Side-chain swaps in a minibinder against ribosomal protein uL22

The target is uL22, a protein of the large ribosomal subunit of Acetivibrio thermocellus. The modelled site spans a helical surface, nearby loops and an arginine-bearing strand.

Target sequence: MLTKREKKELGIGKDQGKAILRYARISPRKVRIVLDLIKGKDIDEAYAILRYTPKAASSILFKLLKSAEANATNNNGLNRDNLYVAEAYADQGPTLKRILPRARGSADRIRKRTSHITLVVKERS

The starting binder, 66 residues forming two helices: IEELRRMVPEMLSTLDQAYARAKEVYDASEPGSPEAIAALKTHASILRGIDKVEYLEKLVDELAAQ

Here is the predicted structure of the unmutated complex.
Amino acid sequence: MLTKREKKELGIGKDQGKAILRYARISPRKVRIVLDLIKGKDIDEAYAILRYTPKAASSILFKLLKSAEANATNNNGLNRDNLYVAEAYADQGPTLKRILPRARGSADRIRKRTSHITLVVKERS
Amino acid sequence: IEELRRMVPEMLSTLDQAYARAKEVYDASEPGSPEAIAALKTHASILRGIDKVEYLEKLVDELAAQ
Repeated sequence: MLTKREKKELGIGKDQGKAILRYARISPRKVRIVLDLIKGKDIDEAYAILRYTPKAASSILFKLLKSAEANATNNNGLNRDNLYVAEAYADQGPTLKRILPRARGSADRIRKRTSHITLVVKERS
Repeated sequence: IEELRRMVPEMLSTLDQAYARAKEVYDASEPGSPEAIAALKTHASILRGIDKVEYLEKLVDELAAQ
């Protein structure tokens, strides 16, 4: 799945762990609320915060933070004990509207906001 | 319909302000302390409130599209 461009975008071989999820089925407003709370926190504290977060946001962000951690430790050799959430942001993705309308006889409009979510973890200096 | 459309942004702004206050409380608290946990529970309630307002927004948008 990962192209050379995607590996560069994820910062493989750099002093960070980066994870990106595009087209996440969660509104940017909801996800930004959680992202703002975990930004700047050690990853263990960020995981603890997510345990108190409603499942819709926490399930997505927990997996994404795990990916960022793994990228930092496994790919770039960073020390897990020193990782913190250096960047955490979401851009608005497309609003999904009957993009693939396979339903017969109904033109029900379904508006579902999506988000492009980015987490970056780094070692504290 | 028009009145409801005007109200949704105000409701979301109120919840954003409540979130900012809950975040300030959490950030000033010792992690794991009773104060920090209470702030996280408030944060979760705000997220559930946002779910409700976003549901209302979808209903209003559907009605406006008719």

All structures and outcomes here come from computational prediction, not measurement. Each mutant carries one swap and is compared with the reference, meaning the best design so far.

Which is predicted to bind more tightly, the D16W mutant or the starting reference? The reference, by a wide margin. D16, in the binder's first helix, forms a salt bridge with target R29. Tryptophan removes the charge and adds a bulky ring. The mutant cannot be placed reliably on the target, so its contacts cannot show which change matters.

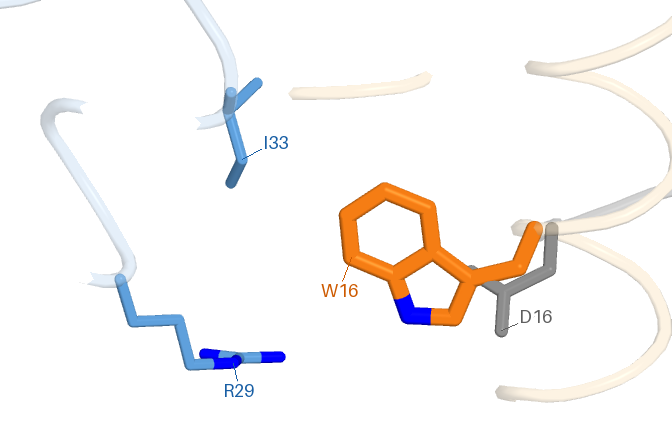
D16W with the old binder overlaid on the new pose, showing the old side chain in gray, the new in orange, and target R29 and I33 in blue. Each close-up shows one of several predicted models, with close polar atoms joined by dashes; the description keeps to bonds found in a majority of the models.

Is L40V expected to hurt binding? Yes, predicted binding suffers. L40, in the binder's second helix, rests against target I49 and Y52, whereas valine reaches only Y52. The shorter side chain probably underfills this hydrophobic patch, though contacts along the first helix also rearrange.

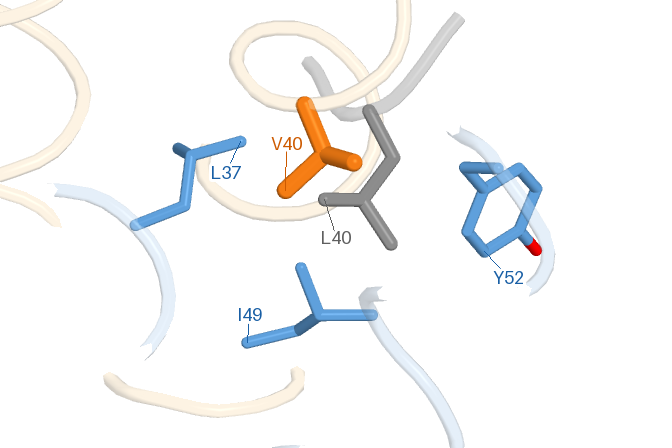
L40V beside target L37, I49 and Y52.

For predicted binding, is I37K an improvement or a regression? A regression. I37, early in the binder's second helix, lies against target Y52, which lysine only grazes. Binder Y26 also loses its hydrogen bond to target E45. A branched hydrophobic side chain seems to suit the aromatic ring better than a flexible, charged one.

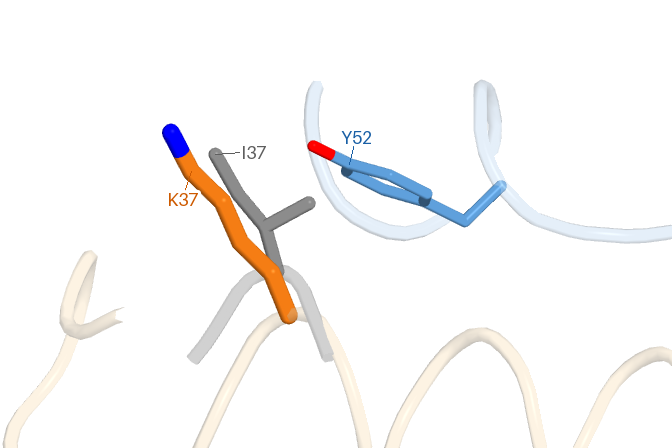
I37K beside target Y52.

Compare L12F with the reference: which has the stronger modelled binding? The mutant, which becomes the new reference. Leucine and phenylalanine at this first-helix position both contact target R29, so the contacts alone do not explain the gain. A flat aromatic ring may cover the arginine more effectively.

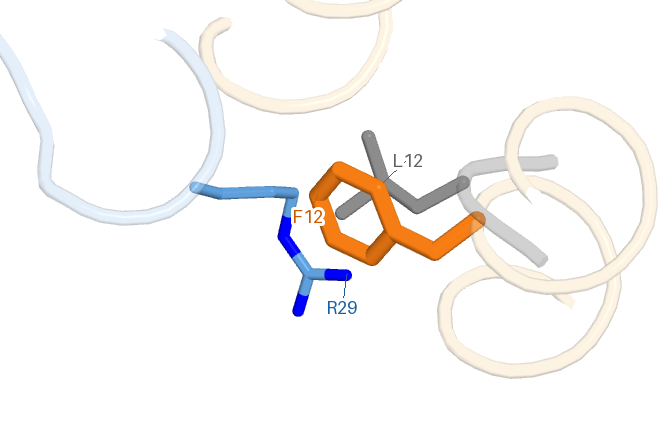
L12F beside target R29.

With F12 now in the binder, does E54D weaken predicted binding? Yes, it does. E54, in the binder's second helix, hydrogen-bonds to target S27. Aspartate keeps the charge but is one carbon shorter and holds no lasting contact, suggesting that reach matters. The salt bridges from binder D16 to target R29 and binder E57 to target R113 also disappear.

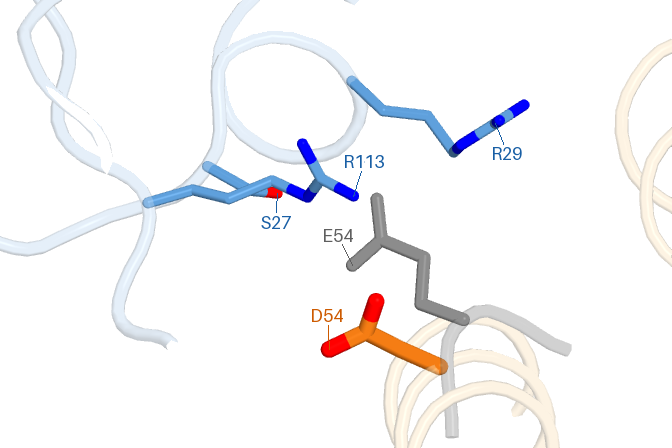
E54D with target S27, R29 and R113.

Is L47H a step forward or back in computed binding? Neither; it performs about on par, and leucine stays. L47, midway along the binder's second helix, nestles among target K30, I33, V34 and P54. Histidine exchanges target V34 for A57 and hydrogen-bonds to the backbone of target K30. That bond may offset the cost of burying a more polar group.

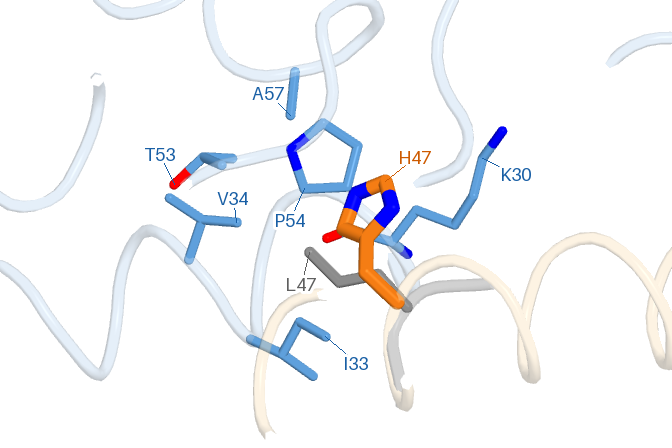
L47H among target K30, I33, V34, T53, P54 and A57.

When I37K is made in the binder carrying F12, which is predicted to hold more tightly, mutant or reference? The reference. This time lysine does lie against target Y52, as isoleucine does, but binder H43 loses its packing and backbone hydrogen bond with target I33. Together, the two I37K mutants suggest that lysine is a poorer fit even when it reaches the ring.

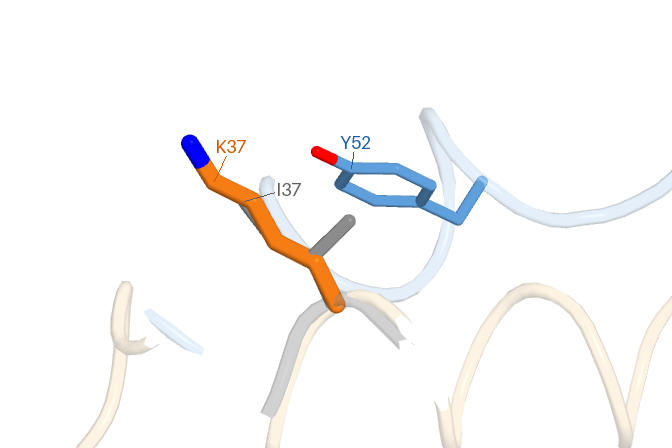
I37K in the F12 binder, beside target Y52.

Should E54Q be expected to harm binding? Yes, severely. Glutamine matches the length of binder E54 and could in principle hydrogen-bond to target S27, yet no dependable binding arrangement emerges. With target R29 and R113 nearby, negative charge probably matters. Read alongside E54D, this suggests a need for both charge and reach.

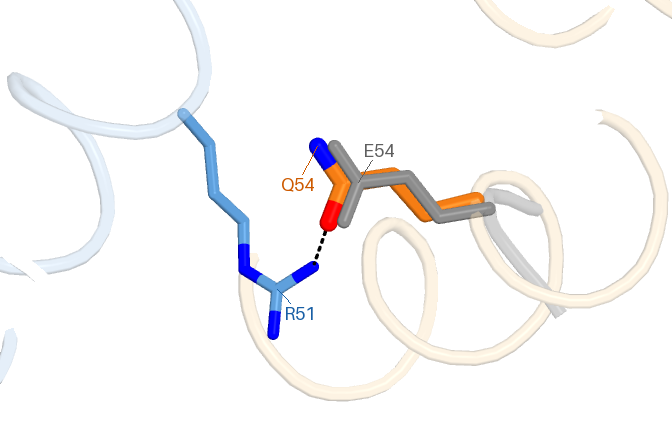
E54Q with target R51, the old binder overlaid on the new pose.

Does L40Q raise or lower predicted affinity? It lowers it sharply. A polar amide replaces the binder leucine that covers target I49 and Y52, and the binder's placement becomes uncertain. Since valine costs less, hydrophobic character appears to be the main requirement here, with length also contributing.

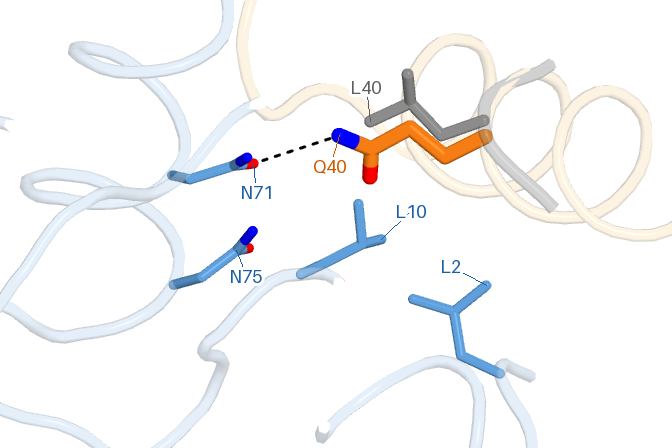
L40Q with target L2, L10, N71 and N75, the old binder overlaid on the new pose.

Between A44W and the reference, which is the tighter binder in the prediction? The reference, by far. A44, in the binder's second helix, sits against target P54. Tryptophan adds contacts with target Y52 and T53, including a hydrogen bond to the Y52 backbone. However, binder L40 loses target I49, and binder H43 loses target I33. The large ring probably wedges the neighbouring surfaces apart.

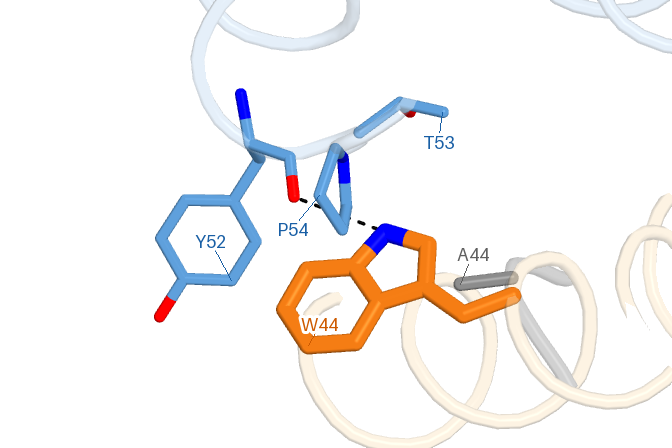
A44W with target Y52, T53 and P54.

Does A44F cost any modelled affinity? Yes, though less than tryptophan does. Phenylalanine also extends from target P54 to Y52 and T53, but the binder shifts, and its Y26 loses a hydrogen bond to target E45. Both aromatic swaps gain local contacts while disturbing others, which suggests that a small residue fits best.

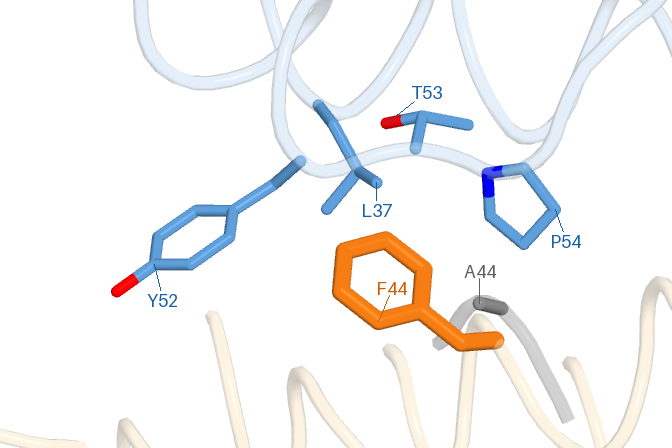
A44F with target L37, Y52, T53 and P54.

In terms of predicted binding, is K58D an improvement or a regression? An improvement, and it joins L12F in the reference. K58, late in the binder's second helix, only brushes target R111. Aspartate settles against that arginine and forms salt bridges with target R111 and R113, so attraction likely replaces repulsion. Binder D16 loses its salt bridge to target R29, implying that this pairing is dispensable.

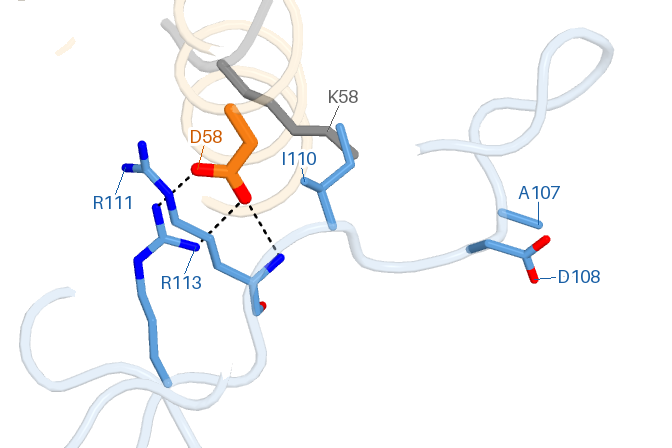
K58D with target A107, D108, I110, R111 and R113.

Which is expected to bind more tightly, I46V or the updated reference? Neither; they look equivalent, and isoleucine stays. Either side chain at this second-helix position hardly reaches target I33, which may be why trimming it matters little. Binder Y19 gains hydrogen bonds to target D36 and the target I33 backbone, without evident benefit.

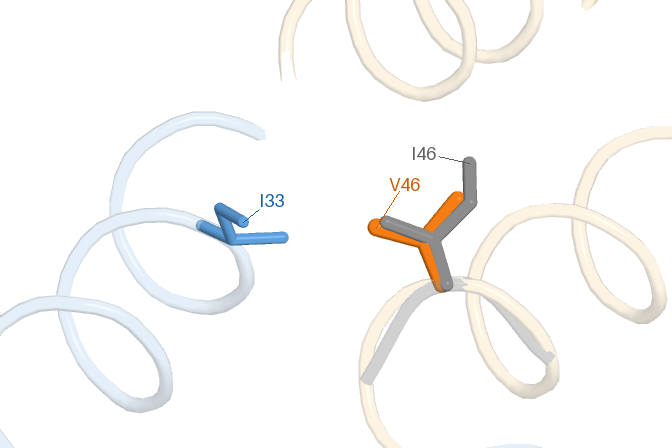
I46V beside target I33.

Is Y19A predicted to hurt binding? No, it helps slightly and is carried into the reference. In the binder's first helix, alanine contacts target I33, as tyrosine does. The ring therefore seems unnecessary, although the contacts offer no explanation for the small gain.

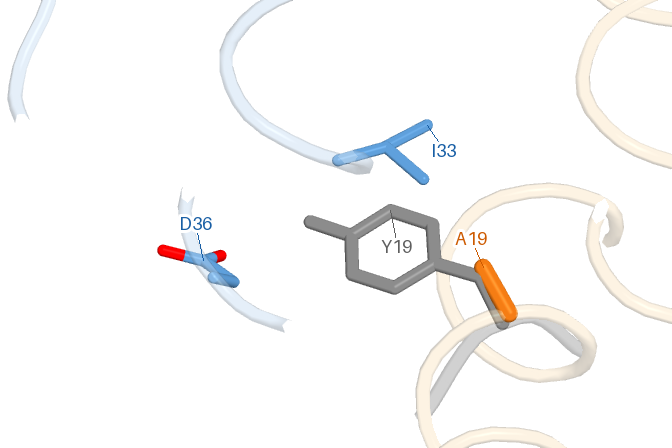
Y19A with target I33 and D36.

Is H43T a gain or a loss for computed binding? Neither; it comes out about level, and histidine stays. H43, in the binder's second helix, touches target I33 and L37, while threonine keeps only L37. Some neighbouring hydrophobic contacts also go, but binder D51 gains a salt bridge with target R109, which may compensate.

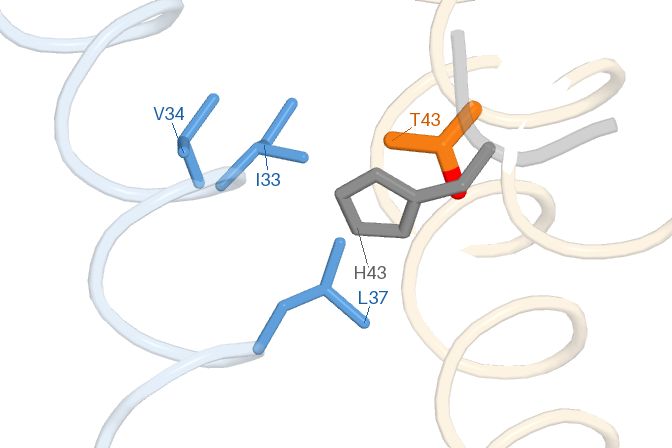
H43T with target I33, V34 and L37.

The best design overall combines L12F, Y19A and K58D. Its interface is modelled with confidence, and it is predicted to bind far better than the starting binder.

Its sequence: IEELRRMVPEMFSTLDQAAARAKEVYDASEPGSPEAIAALKTHASILRGIDKVEYLEDLVDELAAQ

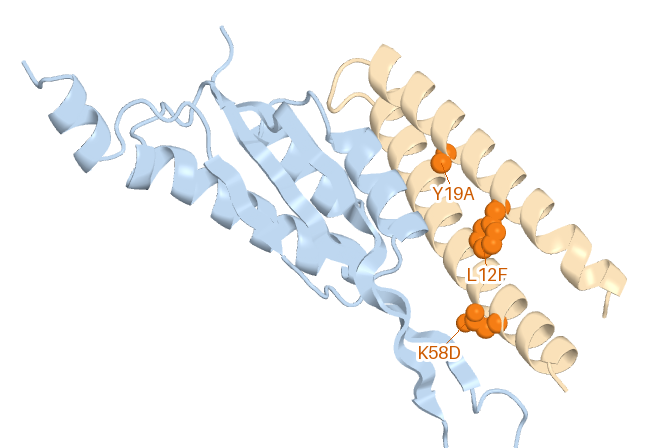
The final complex, with the target pale blue, the binder pale orange, and the side chains from L12F, Y19A and K58D as orange spheres.

Against this target, the predictions favor a hydrophobic face on the binder's second helix. Binder I37 and L40 cover the patch around target I49 and Y52, a small A44 fits against target P54, and binder L47 and I50 meet target K30 and I33. On the first helix, they favor phenylalanine at 12 against target R29 and, slightly, alanine at 19.

They also favor acidic residues facing the target's arginine-bearing strand: binder D58, alongside the untested E57 and D61, pairs with target R111 and R113, while glutamate at binder position 54 reaches target S27. H43T, I46V and L47H are each tolerated. The binder changes to avoid are tryptophan at 16, lysine at 37, a shorter or polar residue at 40, aromatic bulk at 44, and any loss of length or charge at 54.